# Side-chain edits in a nanobody modelled against a gp18 domain protein

The starting design was a 116-residue nanobody, modelled against the cyanophage baseplate Pam3 plug gp18 domain-containing protein of Formicincola oecophyllae.

Target: MITIYFEPSQYTAPPFQFSCALAEDNMTVSITWNAAAGRWYFRLQDGSFETLLYRPLIASPVDYDFNLVAGLSASSIVFREATQMFEITP

Starting nanobody: QVQLQESGGGLVQAGGSLRLSCVASGRISSILQSVWFRQAPGKERKFVAAIFGSSITYAESVKGRFTISRDNAKNTVHLQMNSLKPEDTAVYYCHSSFEGLDDSYWGKGTQVTVSS

Predicted structure:
């Protein structure tokens, strides 16, 4: 499991962004502030930079995994509230 | 397997300086992200500084006083701490993720104590 720390105060421009190897492809994760919704959004892009998913960044509590890429990947990406880390299981 | 080891902590008077190092050893690759955290007794672990690719970020409380840097040849991340204050007293931990590895790692921590 790979863990990546998210520090929201420093990534307004450019966005917080990283690549990760999922089962299906090397993907790009971007976290952006959505001003209209007043919250952070999670974007997943494939190797051709086509957006596969754009959704609210939903945090998981300590005892439950909300998989941000459920239905799109055999891999998992969970954002852990207590640690502010992405937990990536390729 | 990778191991992270912090060093450079100690006791220093307020206004002084320390330089922390986080050395990665074992089956390592290029650093993807490195983060310094600190934890005072009875408090939650707090963000201090991060290096992520070419991006460097700091907690507001340390901006202008602390500098994070990386020596890729030695697989080492440094935290230069200047103008130290008693509120900087904590155990300092490094956390690192590496290109192409399927895990991330924590160091065991190094104590920094700043006396008034």
């Amino acid at each position: 499991m790979i863990t990546i720390y998210f520090e929201p105060s420093q990534y307004t421009a450019p966005p917080f962004q990283f690549s990760c190897a999922l089962a299906e492809d090397n993907m790009t994760v971007s976290i952006t502030w959505n001003a209209a919704a007043g919250r952070w959004y999670f974007r997943l892009q494939d190797g051709s930079f086509e957006t596969l998913l754009y959704r609210p960044l939903i945090a998981s509590p300590v005892d439950y995994d909300f998989n941000l890429v459920a239905g799109l990947s055999a891999s998992s990406i969970v954002f852990r509230e207590a640690t502010q880390m992405f937990e990536i299981t390729p | 397997q990778v191991q992270l080891q912090e060093s450079g902590g100690g006791l220093v008077q307020a206004g002084g300086s320390l330089r922390l190092s986080c050395v990665a050893s074992g089956r390592i690759s290029s650093i993807l992200q490195s983060v310094w955290f600190r934890q005072a007794p009875g408090k939650e672990r707090k963000f201090v500084a991060a290096i992520f690719g070419s991006s460097i970020t700091y907690a507001e409380s340390v901006k202008g006083r602390f500098t994070i840097s990386r020596d890729n040849a030695k697989n080492t991340v440094h935290l230069q701490m200047n103008s130290l204050k008693p509120e900087d007293t904590a155990v300092y931990y490094c956390h690192s993720s590496f290109e192409g590895l399927d895990d991330s790692y924590w160091g065991k921590g190094t104590q920094v104590t700043v006396s008034s």

None of these nanobodies was made or assayed, and all structures and binding effects are predictions. Residues are numbered sequentially along each chain, not by an antibody scheme.

The nanobody lay along the target's N-terminal strand, with CDR3 at M1 and T3 and CDR1 at I4 and Y5. CDR2 reached target Q10, F16 and F18, while framework residues covered target Y5, E7 and M85. Each design below was made from, and compared with, the current lead, initially this sequence.

## 1. L32Q

In CDR1, L32 rested against target I4. With glutamine there, the design was predicted to bind better and became the current lead. Q32 hydrogen-bonded to the backbone of target S19, which probably outweighed losing the I4 contact and a bond from nanobody S97 to the target T3 backbone.

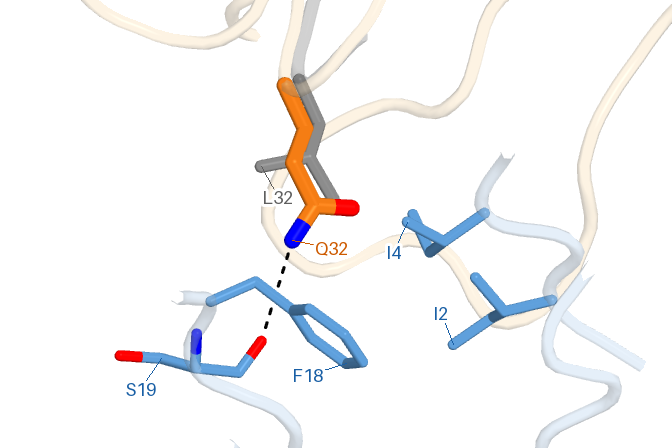
L32Q, with the old side chain in gray, the new one in orange and target I2, I4, F18 and S19 in blue. These views use one predicted model apiece and draw its polar contacts as dashes; the text counts only contacts that most of the models share.

## 2. S104N

S104, in CDR3, lay against target T3 and hydrogen-bonded to its backbone. Asparagine was predicted to be very harmful, and no reliable pose emerged. Although polar, its bulkier amide may not fit where the serine hydroxyl did.

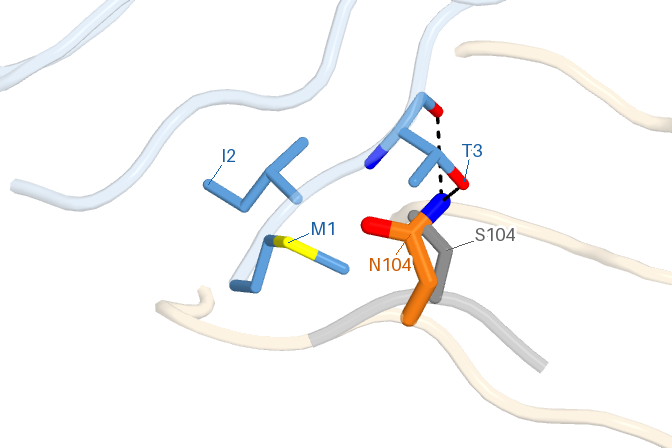
S104N beside target M1, I2 and T3.

## 3. S104Y

Tyrosine next replaced the same serine at target T3. Predicted binding was greatly reduced, and the nanobody could not be placed with confidence. Tyrosine keeps a hydroxyl, but presumably holds it too far out to make the same bond.

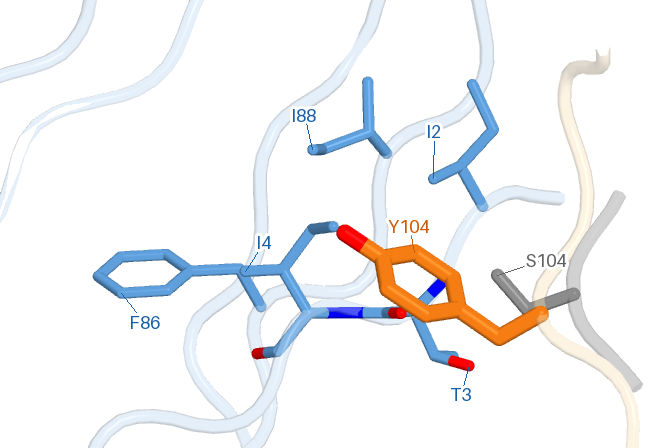
S104Y superimposed on the earlier pose, with target I2, T3, I4, F86 and I88.

## 4. Q33I

CDR1 residue Q33 touched target I4 and Y5 and hydrogen-bonded to the Y5 backbone. The isoleucine design was predicted to bind far worse and lacked a dependable pose. A hydrocarbon side chain cannot hydrogen-bond, which may explain the loss.

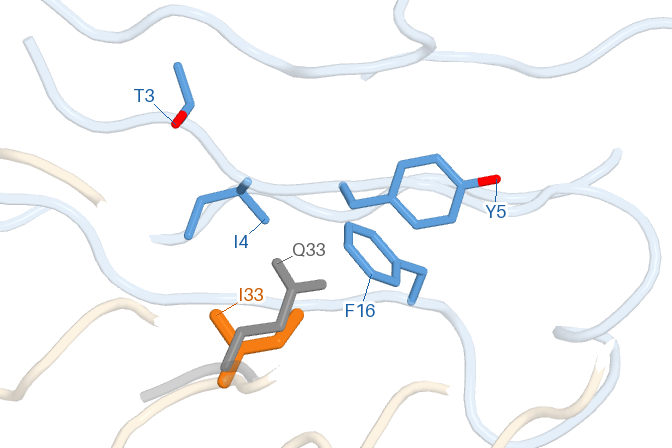
Q33I overlaid on the earlier pose, with target T3, I4, Y5 and F16.

## 5. S104I

Isoleucine was tried in place of S104, the serine bonded to the target T3 backbone. The modelled interface deteriorated sharply, leaving the pose uncertain. Branched, nonpolar bulk probably suits this polar backbone site poorly.

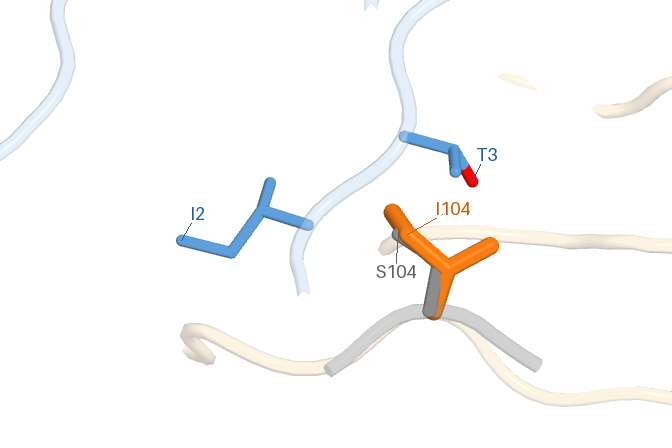
S104I near target I2 and T3.

## 6. Q32F

This edit exchanged Q32, the partner of the target S19 backbone, for phenylalanine. It was predicted to be strongly harmful, with no trustworthy placement. The rigid ring offers no equivalent hydrogen bond and may also crowd the site.

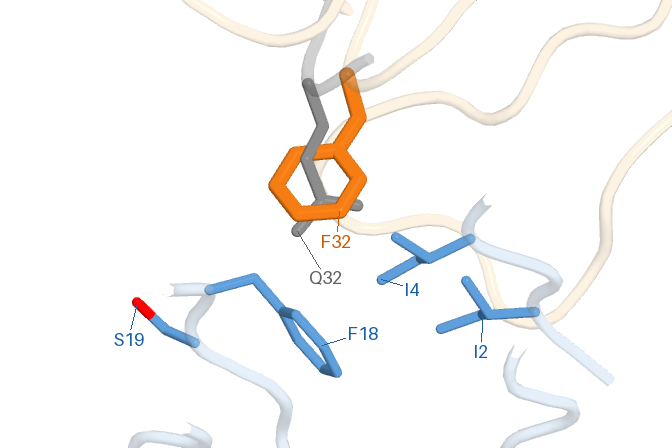
Q32F among target I2, I4, F18 and S19.

## 7. F52M

In CDR2, F52 sat against a hydrophobic patch of target I4, F16 and F18. Methionine improved the modelled interface, and this design became the current lead. M52 kept the F16 and F18 contacts, while nanobody Q32 now packed against I4. The slimmer, flexible side chain may have let its neighbours settle more closely.

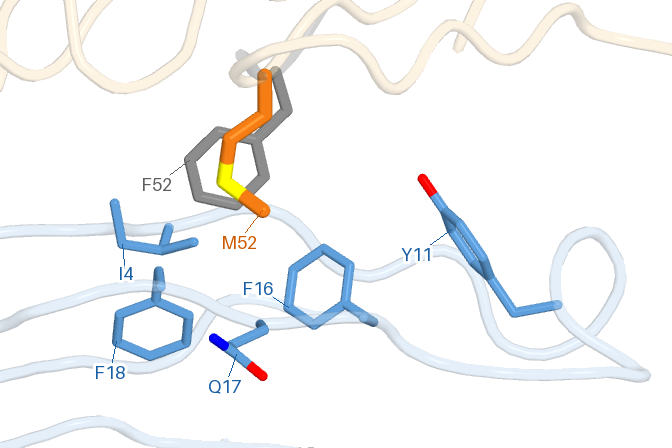
F52M with target I4, Y11, F16, Q17 and F18.

## 8. Q32H

Histidine replaced Q32, which now both touched target I4 and bonded to the S19 backbone. The design was predicted to bind worse. H32 only grazed I4, F18 and S19, suggesting that polarity is insufficient without glutamine's reach and flexibility.

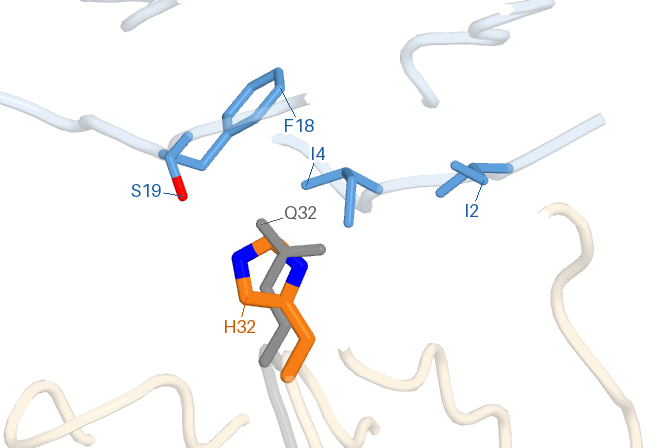
Q32H alongside target I2, I4, F18 and S19.

## 9. S104G

In the current lead, S104 made a main-chain hydrogen bond with target M1 as well as its T3 contacts. Changing it to glycine greatly reduced predicted binding and left no credible pose. Size alone therefore seemed not to explain this position: glycine lacks the hydroxyl and may also loosen the loop.

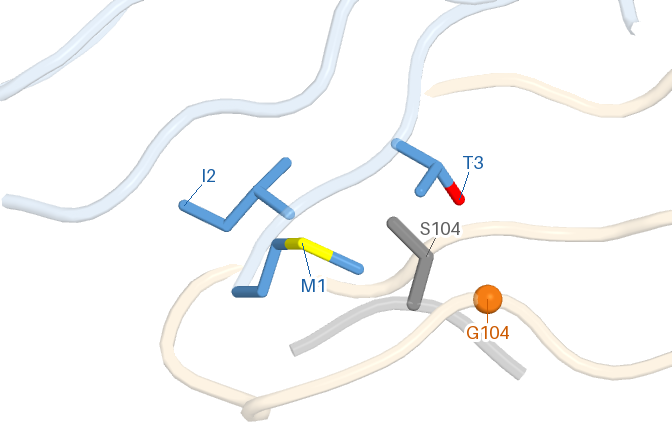
S104G next to target M1, I2 and T3.

## 10. S104W

Tryptophan was substituted for the serine that held target M1 and T3. The design was predicted to bind much worse, and its placement was unreliable. The indole was probably too large for so close an approach to the strand.

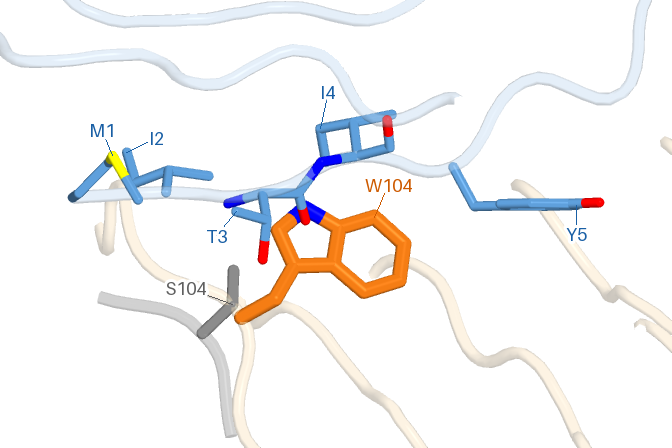
S104W placed on the earlier pose, with target M1, I2, T3, I4 and Y5.

## 11. H95F

H95, at the base of CDR3, hydrogen-bonded to target T3 and lay against T3 and M85. With phenylalanine, the modelled interface deteriorated greatly. F95 still touched both residues but lost the bond, and nanobody S104 lost its M1 bond and T3 packing. The polar histidine ring may thus help position the rest of CDR3.

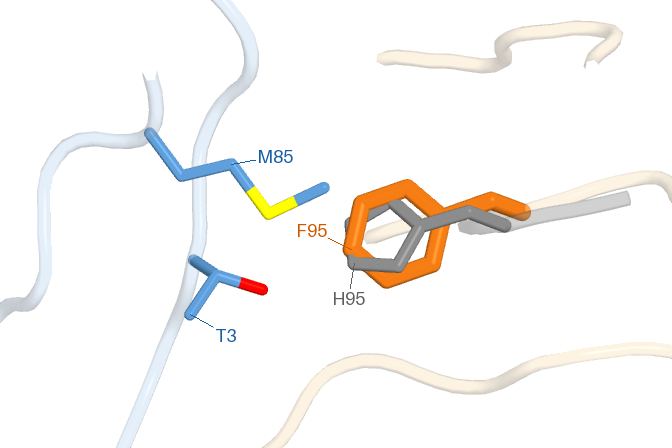
H95F with target T3 and M85.

## 12. D103E

CDR3 residue D103 made only marginal contact with target M1 and I2. Lengthening it to glutamate improved predicted binding, and the edit was carried into the current lead. E103 touched the same residues just as lightly, so the contacts did not explain the gain.

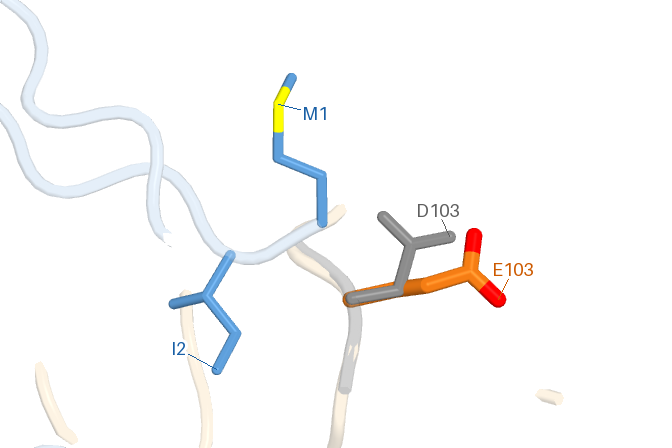
D103E near target M1 and I2.

## 13. S104D

Aspartate took the place of S104 against target M1 and T3. This edit was predicted to be highly harmful, and no convincing pose was found. A carboxylate is larger than a hydroxyl and cannot normally donate a hydrogen bond, either of which could matter here.

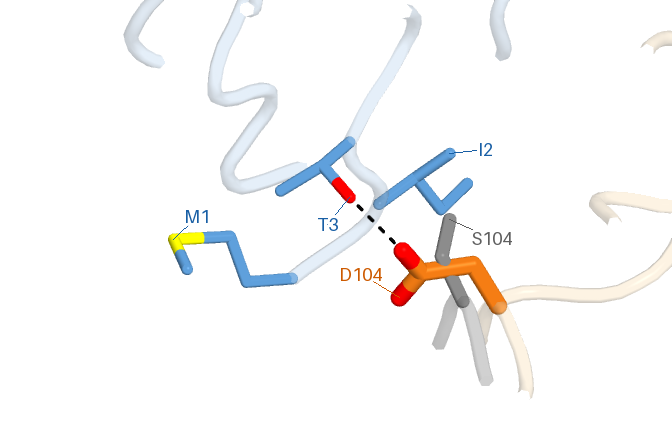
S104D beside target M1, I2 and T3.

## 14. E103L

E103, which only brushed target M1 and I2, was changed to leucine. Predicted binding fell steeply. L103 made the same faint contacts, leaving the cause unclear, although the position may prefer a charged, solvent-friendly side chain.

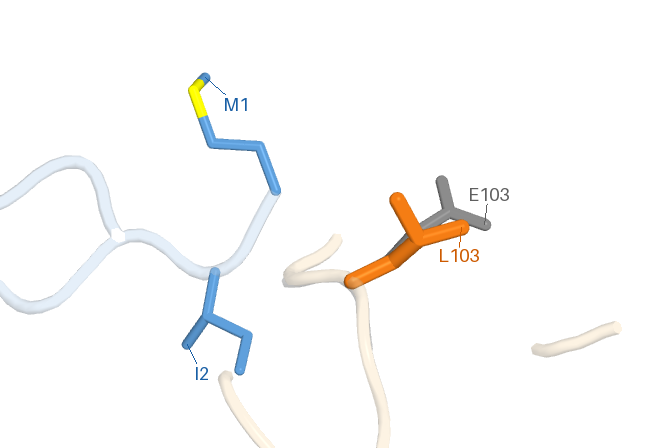
E103L with target M1 and I2.

## 15. T57N

CDR2 residue T57 lay against target E7 in the current lead. Asparagine left predicted binding essentially unchanged and was not kept. N57 gave up E7 and just reached target Q10, suggesting that this loop contact contributed little.

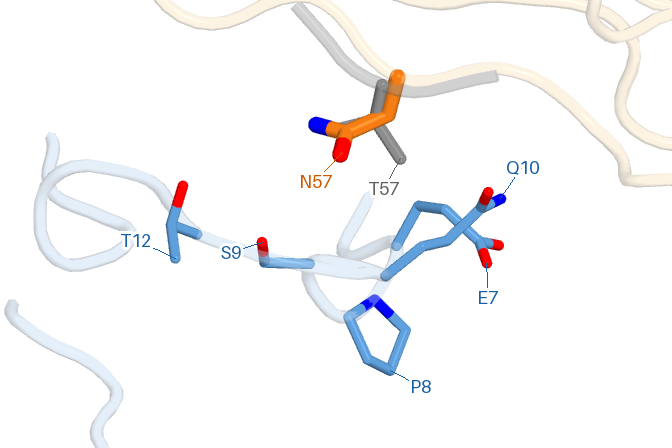
T57N near target E7, P8, S9, Q10 and T12.

## 16. Q32N

This edit shortened Q32, which spanned target I4 and the S19 backbone, by one methylene. The design was predicted to bind worse. N32 scarcely reached either residue and made no hydrogen bond, so the same amide was probably held too far away.

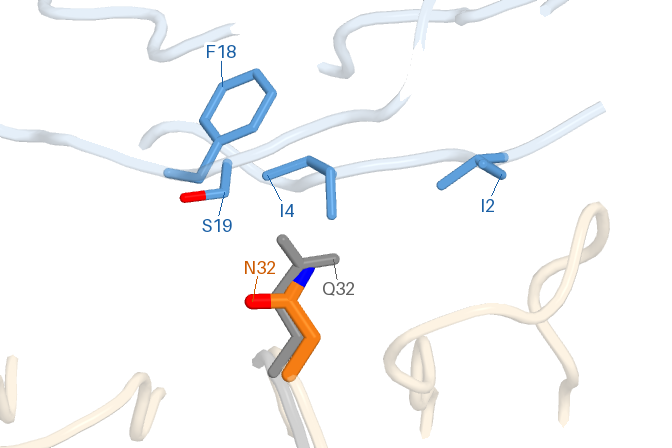
Q32N with target I2, I4, F18 and S19.

## 17. H95D

Aspartate replaced H95, the histidine bonded to target T3 and resting on M85. The modelled interface deteriorated severely, and the pose could not be trusted. Aspartate probably lacked the ring's packing surface while placing a charge beside nonpolar M85.

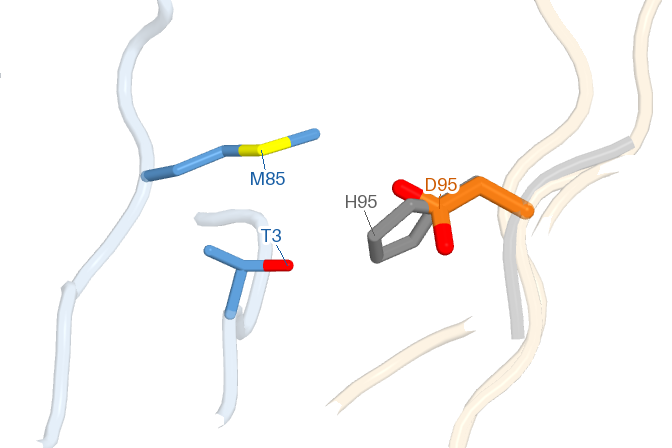
H95D superimposed on the earlier pose, with target T3 and M85.

## The final design and the target's preferences

The best design overall was design 12, carrying L32Q/F52M/D103E. It was predicted to bind far better than the starting nanobody, with moderate confidence in the modelled interface.

Final nanobody: QVQLQESGGGLVQAGGSLRLSCVASGRISSIQQSVWFRQAPGKERKFVAAIMGSSITYAESVKGRFTISRDNAKNTVHLQMNSLKPEDTAVYYCHSSFEGLDESYWGKGTQVTVSS

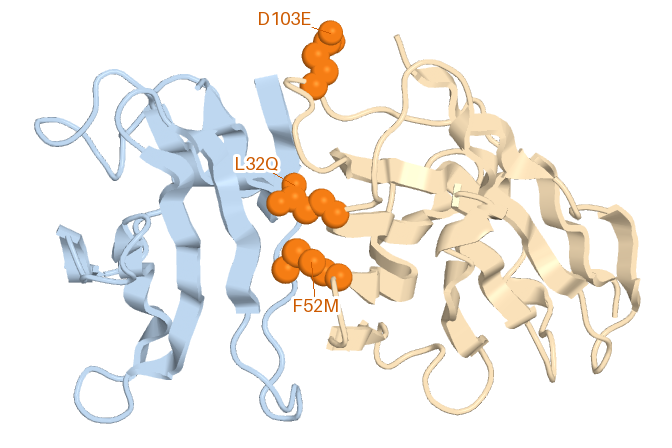
The final complex, with the target in pale blue, the nanobody in pale orange and the side chains that differ from the start as orange spheres.

The predictions favored precisely sized polar residues along the target's strands. These were nanobody S104 at target M1 and T3, H95 at T3 and M85, Q33 at I4 and the Y5 backbone, and Q32 reaching from I4 to the S19 backbone. Against target F16 and F18, they favored flexible methionine over phenylalanine at nanobody position 52. Glutamate was preferred at 103 despite its slight contact, while 57 accepted threonine or asparagine.

Nanobody V35, F37, F47 and W106 together covered target Y5, E7 and M85, and D102 paired with the M1 backbone, but none of these was varied. The predictions argued against replacing S104 or H95, shortening Q32 or giving it a ring, and putting hydrophobic side chains at 33 or 103. On this target, greater hydrophobic bulk was no substitute for a well-placed hydrogen bond in the models.